# Fitting a minibinder to an SMI1 / KNR4 family protein

How do you grip a surface that is greasy in one place and charged in the next? This site, on an SMI1 / KNR4 family protein from Posidoniimonas polymericola, combines aromatic rings and small nonpolar side chains with acidic and basic ones. A binder has to bury the first kind without stranding the second.

Target sequence: MEFDMARRRVPISESEVNNLELQLDCQLPSEYKDFLSCHNGGLPARNVFAIGSDTDYWVDWLCWVDNNLAKPSEFADHESLAFTLFKYAGLVPDDTLAIGRCCRDDLLLLRIAGNEKGQIEYKEIAGLLGASRVKKEAMRNEGITVLAPDFAEFFDSLMLPRL

The starting design was a helical minibinder of 67 residues: MLKLLIEIAKLINMQGNPEISEGIEKIAKKYGISTENVEKLFYLLMSDKEEGIKLIDELLKIKKKQQ

Predicted structure:
């Protein structure tokens, strides 16, 4: 079943993904790269996920990327990966990327290194941008919930909103 | 370029008064850019991201030519 992906950008090519990996200085998990080659950001029609028995969680958007992450236009658009990386720099674990926004003010994280590379996580971050440096440092690795072992499993698990 | 941008963004987000100048000096040493230019980038990126990104691009092009 094809998902409705509002506000998505043109899918990126393999060479564009390679340039992204060079700029990030990492090898992105293959399932996330496959997503970018098919869908570049946007809001999926099935956007609800559960934590335990609680289904009051949702994706607001998945970030889009361009060939050049340092392009000014990417930093002007709050739905871009570049804007999100800039805005939340130092507030998420070092081995993650913030690849989406959730529940109005929280983040969807992708693990890009370590034993859990590829893992999708929910990060509670609301209110942290205005917090003290000490609290930001203390909370960098806190408020994190594992959602799925990889992006494909996470994306496939998304549900329709209850009306 | 992205790494430099992200490191300055970390400094912006994690600022404490005594640590700003130390962070600027550390970044300047790491990337071979003057402390004056890193400080300029810090304040530009806080107030005018578009101009800060242009300055980063210019500074990195100059470093590449000097190599």
């Amino acid at each position: 079943m094809e998902f409705d992906m509002a506000r998505r950008r043109v899918p990126i090519s393999e060479s564009e993904v390679n340039n992204l990996e060079l700029q990030l200085d990492c090898q992105l998990p293959s399932e996330y790269k496959d997503f970018l080659s098919c869908h570049n950001g946007g809001l999926p029609a099935r956007n609800v996920f559960a934590i335990g028995s609680d289904t009051d969680y949702w994706v607001d958007w998945l970030c889009w990327v361009d060939n050049n992450l340092a392009k000014p236009s990417e930093f002007a658009d709050h739905e871009s990966l570049a804007f999100t990386l800039f805005k939340y720099a130092g507030l998420v674990p070092d081995d993650t990327l913030a690849i989406g926004r959730c529940c109005r003010d929280d983040l969807l994280l992708l693990r890009i290194a370590g034993n859990e590379k590829g893992q999708i996580e929910y990060k509670e971050i609301a209110g942290l941008l205005g917090a003290s440096r000490v609290k930001k440092e203390a909370m960098r690795n806190e408020g994190i919930t594992v959602l799925a072992p990889d992006f494909a499993e996470f994306f496939d698990s998304l549900m329709l909103p209850r009306l | 370029m992205l790494k430099l941008l992200i490191e300055i963004a970390k400094l912006i987000n994690m600022q404490g008064n005594p640590e700003i100048s130390e962070g600027i000096e550390k970044i300047a040493k790491k990337y071979g850019i003057s402390t004056e230019n890193v400080e300029k980038l810090f304040y530009l990126l806080m107030s005018d991201k578009e101009e800060g990104i242009k300055l980063i691009d210019e500074l990195l092009k100059i470093k590449k030519k000097q190599q």

All structures and binding outcomes here were computed, and none was checked by experiment. Each mutant was built from the current lead and compared with it. Mutated positions always belong to the binder.

## 1. Positions 5 and 14

The first mutant changed L to Q at position 5 and M to Q at position 14. In helix 1, the leucine had touched target F75 and F86, and the methionine target K136 and E137. The modelled complex seemed more loosely bound, and the starting design stayed. No reliable pose emerged, perhaps because polar amides replaced greasy contact surfaces.

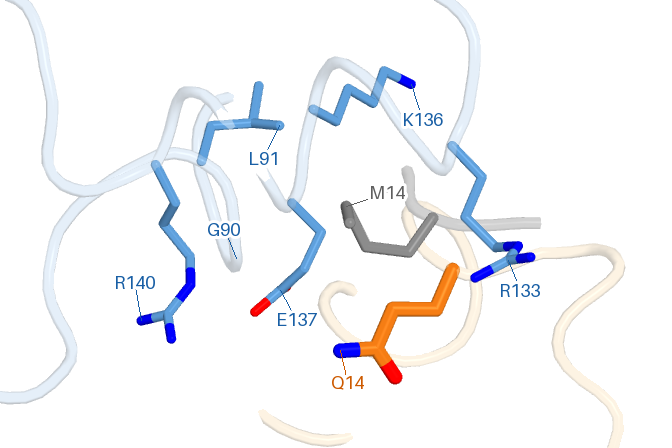
M to Q at position 14 near target K136 and E137, with the old side chain gray, the new one orange and the target blue. Dashes in these pictures mark polar contacts in a single prediction; the discussion ignores those that don't recur across predictions.

## 2. Positions 2 and 49

L to S at position 2 came with K to W at position 49, in helix 4. The leucine had met target Q23, L24 and L69, and the lysine target F86. The pair reduced predicted binding and was dropped. The binder could not be placed with confidence, so lost packing and tryptophan's bulk both remained suspects.

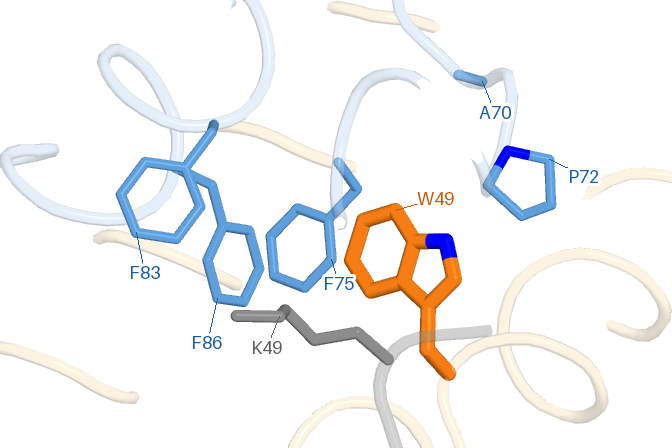
K to W at position 49, with target F75, F83 and F86.

## 3. Positions 5 and 49

Next came L to I at position 5 and K to P at position 49. Both old residues had touched target F86, the leucine also F75. This left a stronger predicted binder, which became the current lead. Isoleucine added target A70, and proline kept F86. Branching may have improved the fit, or removing a charge beside an aromatic ring may have helped.

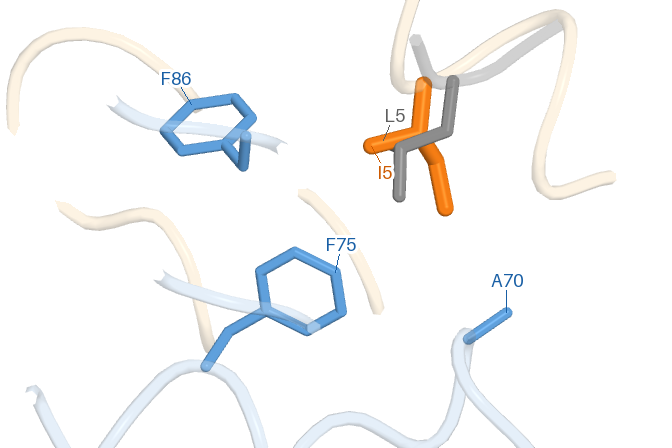
L to I at position 5, with target A70, F75 and F86.

## 4. Positions 16 and 53

G to E at position 16 altered a loop residue with no lasting target contact, while I to V at position 53 trimmed a helix 4 residue against target P72 and F75. With these, predicted binding went up sharply, and both were carried forward. Glutamate reached target R133, a plausible partner for an acid. Valine kept the same neighbours with less bulk, although binder I5 lost target F86. Either mutation could explain the gain.

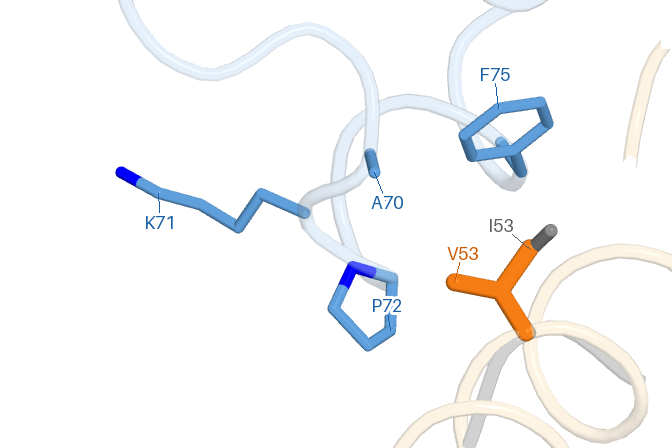
I to V at position 53, with target P72 and F75.

## 5. Positions 10 and 54

This mutant made K to F at position 10 and K to I at position 54, where the lysines had touched target A89 and P72, respectively. Predicted affinity was similar to that of the current lead, which stayed. Phenylalanine shifted to target G90 and isoleucine kept P72, suggesting that neither charge was essential.

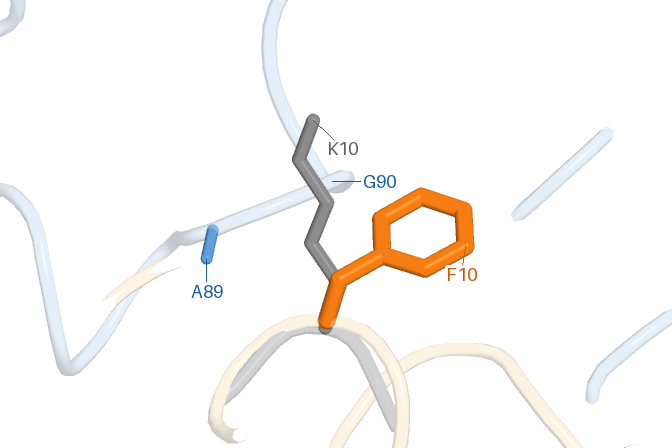
K to F at position 10, with target A89 and G90.

## 6. Positions 1 and 53

M to W at position 1, beside target A70, accompanied V to L at position 53, beside target P72 and F75. The modelled complex seemed far more loosely bound, and both were discarded. Tryptophan added target L69 and leucine kept valine's partners, but binder P49 lost target F75 and F86. The extra bulk may have nudged helix 4 away.

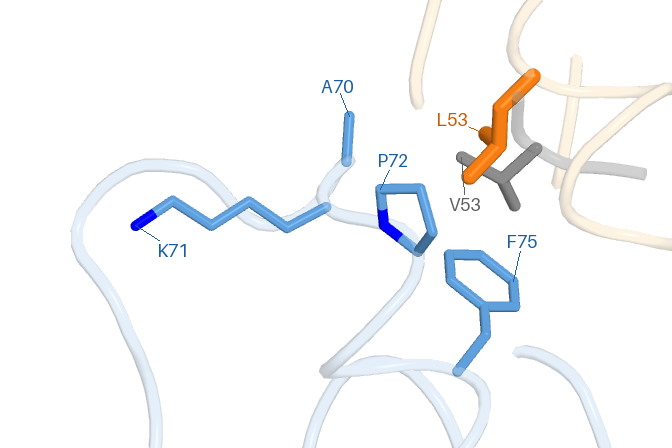
V to L at position 53, with target P72 and F75.

## 7. Positions 14 and 45

Here the mutations were M to F at position 14 and L to R at position 45. Methionine had lain along target G90, K136 and E137, and the helix 3 leucine against target F86. Together they greatly reduced predicted binding and were rejected. With no dependable pose, one can only suspect the rigid ring or the charge introduced beside F86.

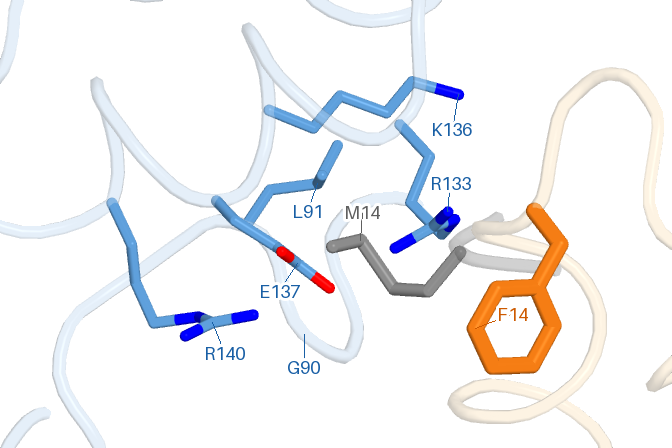
M to F at position 14, laid onto the earlier design's pose, with target G90, K136 and E137.

## 8. Positions 2 and 50

L to Y at position 2 was paired with E to Y at position 50. Leucine had contacted target Q23 and L69, and glutamate, in helix 4, target P72 and A76. The result was a weaker predicted binder, so the current lead held. The tyrosines kept only L69 and P72, respectively, perhaps because flat rings fitted these spots poorly.

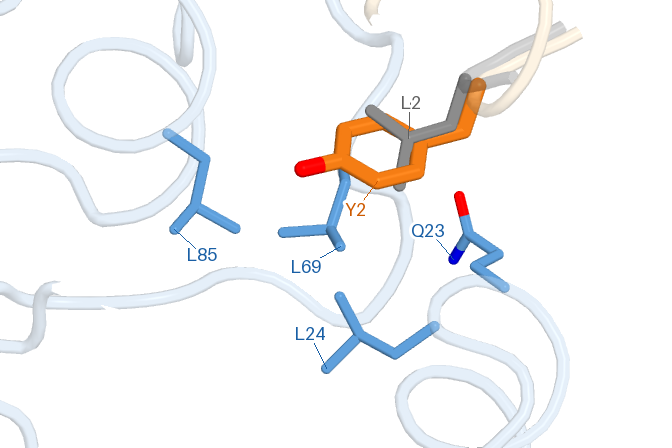
L to Y at position 2, with target Q23, L24 and L69.

## 9. Positions 2 and 10

L to M at position 2, next to target Q23 and L69, joined K to A at position 10, next to target A89. Predicted binding went down, and neither was kept. Methionine traded Q23 for target F75, A82 and L85, while alanine retained A89. These contacts did not explain the decline.

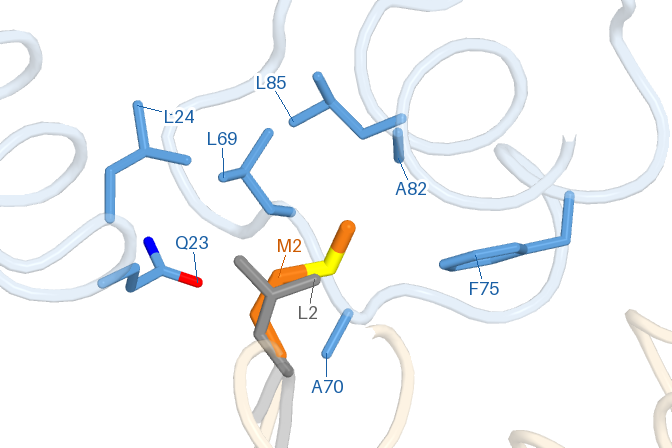
L to M at position 2, with target L69, F75, A82 and L85.

## 10. Positions 5 and 53

This mutant combined I to Y at position 5 with V to L at position 53. Both old residues had touched target F75, isoleucine also A70 and valine also P72. Predicted affinity was much lower, and the current lead remained. Tyrosine reached target F86 and hydrogen-bonded to the backbone of target A82, but lost A70. Leucine lost P72, and its helix 4 neighbours shed contacts too, suggesting crowding.

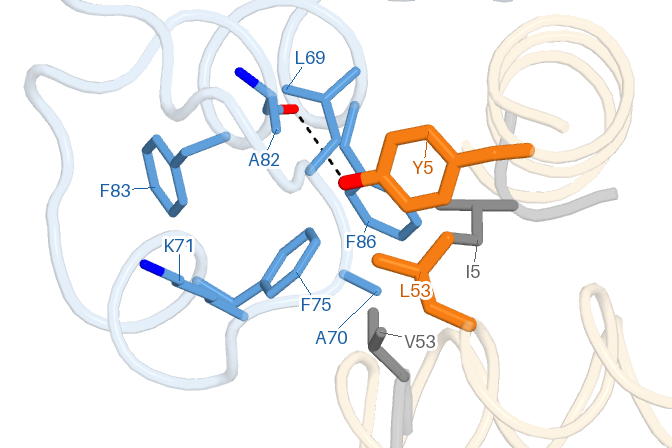
I to Y at position 5 and V to L at position 53, with target A70, F75, A82 and F86.

## 11. Positions 41 and 54

L to A at position 41 shortened a helix 3 residue with no regular target contact, and K to R at position 54 replaced a lysine touching target P72. The modelled complex seemed more tightly bound, making this the current lead. Alanine stayed off the target and arginine kept P72. Binder M14 gained target L91, but it had also done so in mutant 5 without benefit, so the cause was unclear.

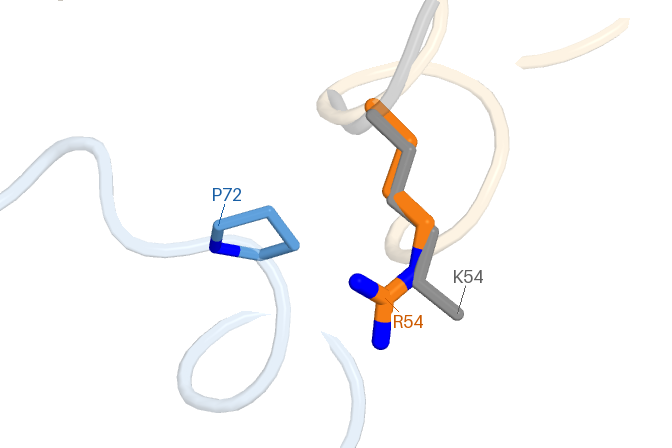
K to R at position 54, with target P72.

## 12. Positions 5 and 37

I to L at position 5 came with N to D at position 37, in helix 3. Isoleucine had touched target A70 and F75, while asparagine had no consistent partner. The pair cut predicted binding steeply and was set aside. Leucine lost A70, a possible cause, and aspartate stayed clear of the target, though it might have acted indirectly.

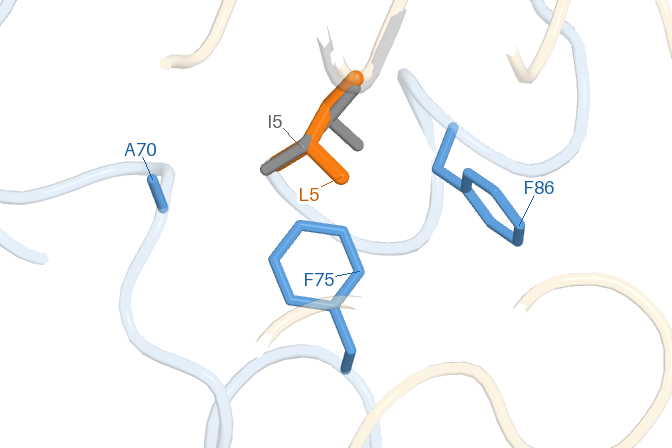
I to L at position 5, with target A70, F75 and F86.

## 13. Positions 5 and 57

I to L at position 5, beside target A70 and F75, was tried again, now with D to Q at position 57, a helix 4 site without a stable target contact. This left a weaker predicted binder, also dropped. Glutamine reached target P72, and leucine exchanged A70 for F86. Both leucine mutants had lost A70, hinting that isoleucine's branching suited this spot.

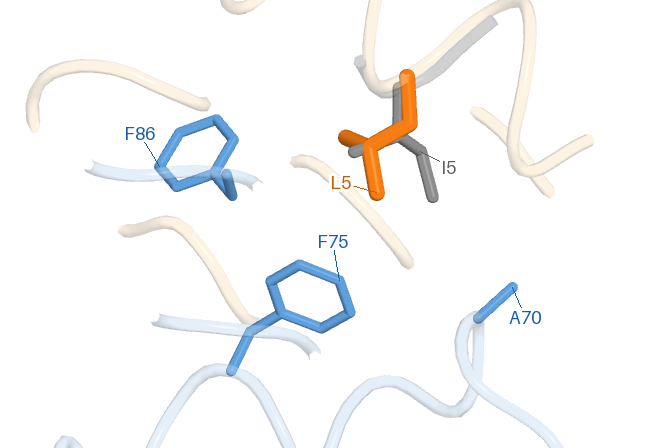
I to L at position 5, with target A70, F75 and F86.

## 14. Positions 5 and 16

I to N at position 5 and E to A at position 16 replaced residues touching target A70 and F75, and target R133, respectively. Predicted binding went down a long way, and the current lead stood. Both new side chains only grazed the target, so lost nonpolar packing and lost charge complementarity were each plausible causes.

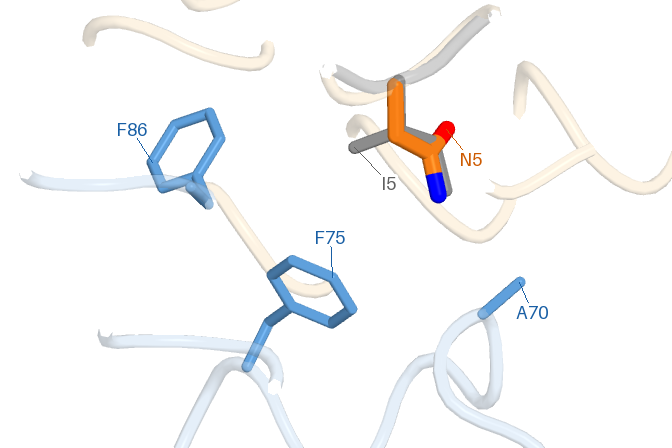
I to N at position 5, with target A70, F75 and F86.

## 15. Positions 10 and 15

K to Q at position 10 accompanied Q to Y at position 15. Lysine had met target A89, and the loop glutamine had just brushed target R133. Predicted affinity was about the same, so nothing was carried forward. The new glutamine kept A89. Tyrosine lay against R133 while binder E16 lost it, possibly an even trade.

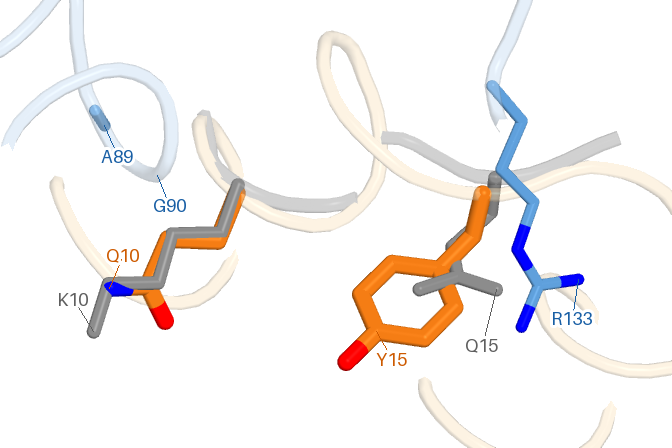
K to Q at position 10 and Q to Y at position 15, with target A89, G90 and R133.

## 16. Positions 6 and 19

I to R at position 6 was combined with E to A at position 19. Isoleucine had rested on target L85, and glutamate, in helix 2, had formed a salt bridge with target R133. The modelled complex seemed much more loosely bound, and the mutant was discarded. Arginine kept L85 and hydrogen-bonded to the backbone of target T96, but that apparently could not offset the lost salt bridge or a charge on a greasy patch.

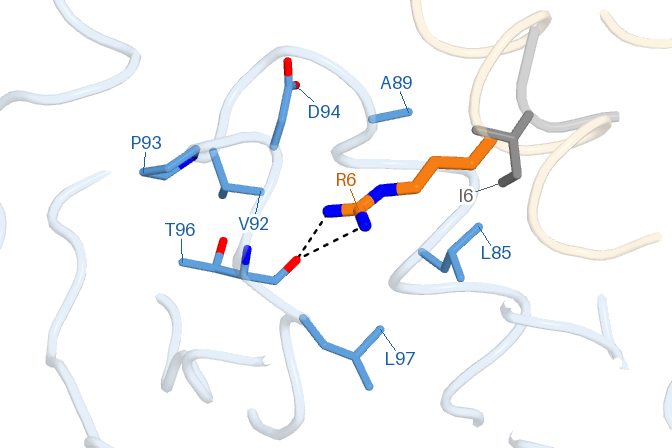
I to R at position 6, with target L85 and T96.

## 17. Positions 9 and 15

A to M at position 9 enlarged a helix 1 residue against target F86, while Q to K at position 15 replaced one skimming target R133. These greatly reduced predicted binding and were not retained. Methionine still touched F86, but other binder residues lost target Q23, A70 and A76, and lysine put a positive charge near R133. Crowding, repulsion or both may have been responsible.

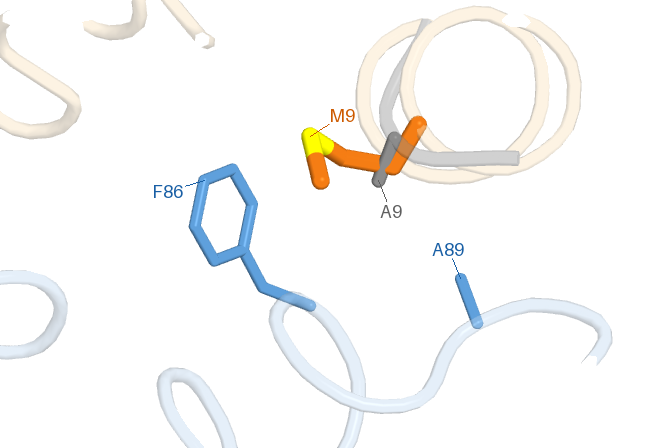
A to M at position 9, with target F86 and A89.

## 18. Positions 15 and 49

Q to I at position 15, at the fringe of target R133, came with P to K at position 49, against target F75 and F86. This left a far weaker predicted binder, and the current lead stayed. Isoleucine made no lasting contact. Lysine added target F83, possibly at the cost of burying a charge among aromatic rings, and binder I5 slipped from target A70 to F86.

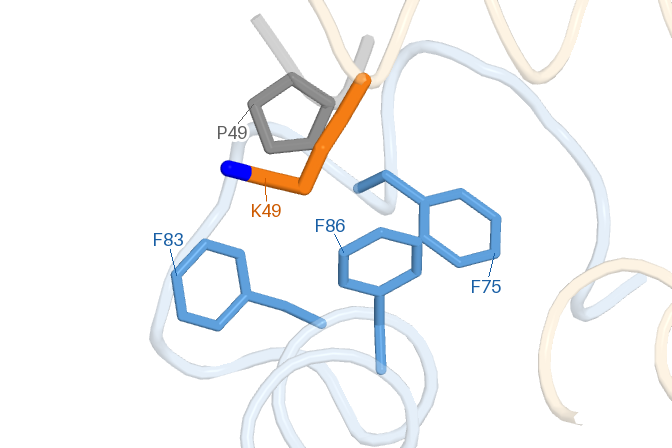
P to K at position 49, with target F75, F83 and F86.

## What this target wants

The best design was mutant 11, with a confidently modelled interface and much stronger predicted binding than the start. It carried the new residues I5, E16, A41, P49, V53 and R54.

Final sequence: MLKLIIEIAKLINMQENPEISEGIEKIAKKYGISTENVEKAFYLLMSDPEEGVRLIDELLKIKKKQQ

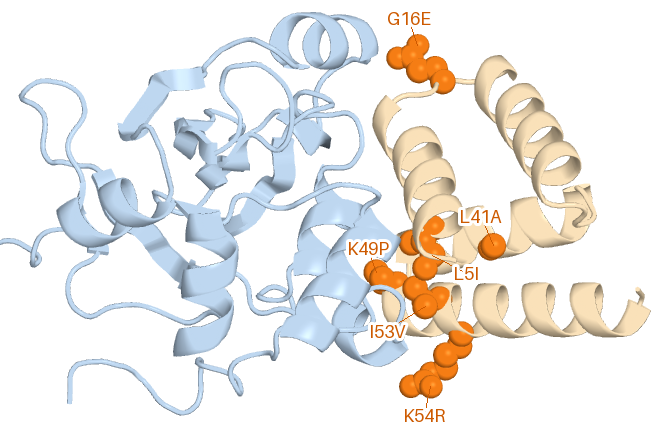
The final complex, with the target pale blue, the binder pale orange and the side chains that differ from the start as orange spheres.

The predictions favored compact nonpolar side chains around target F75 and F86: binder I5, A9, L45, P49 and V53. Binder L2 and I6 extended that cover to target L69 and L85, while E50 and R54 flanked target P72. At the other end, binder N13 hydrogen-bonded to the target backbone at K87 and A89, flexible M14 lay along target K136 and E137, and acidic E16 and E19 faced target R133. Binder position 10 seemed more forgiving, accommodating F or Q.

The predictions argued against extra bulk at positions 9 and 53, polar residues at 5, and positive charge near the target's aromatic patch or R133. Because every mutation came with a partner, these preferences remain inferences, but a close fit appeared to matter more than simply touching more of the target.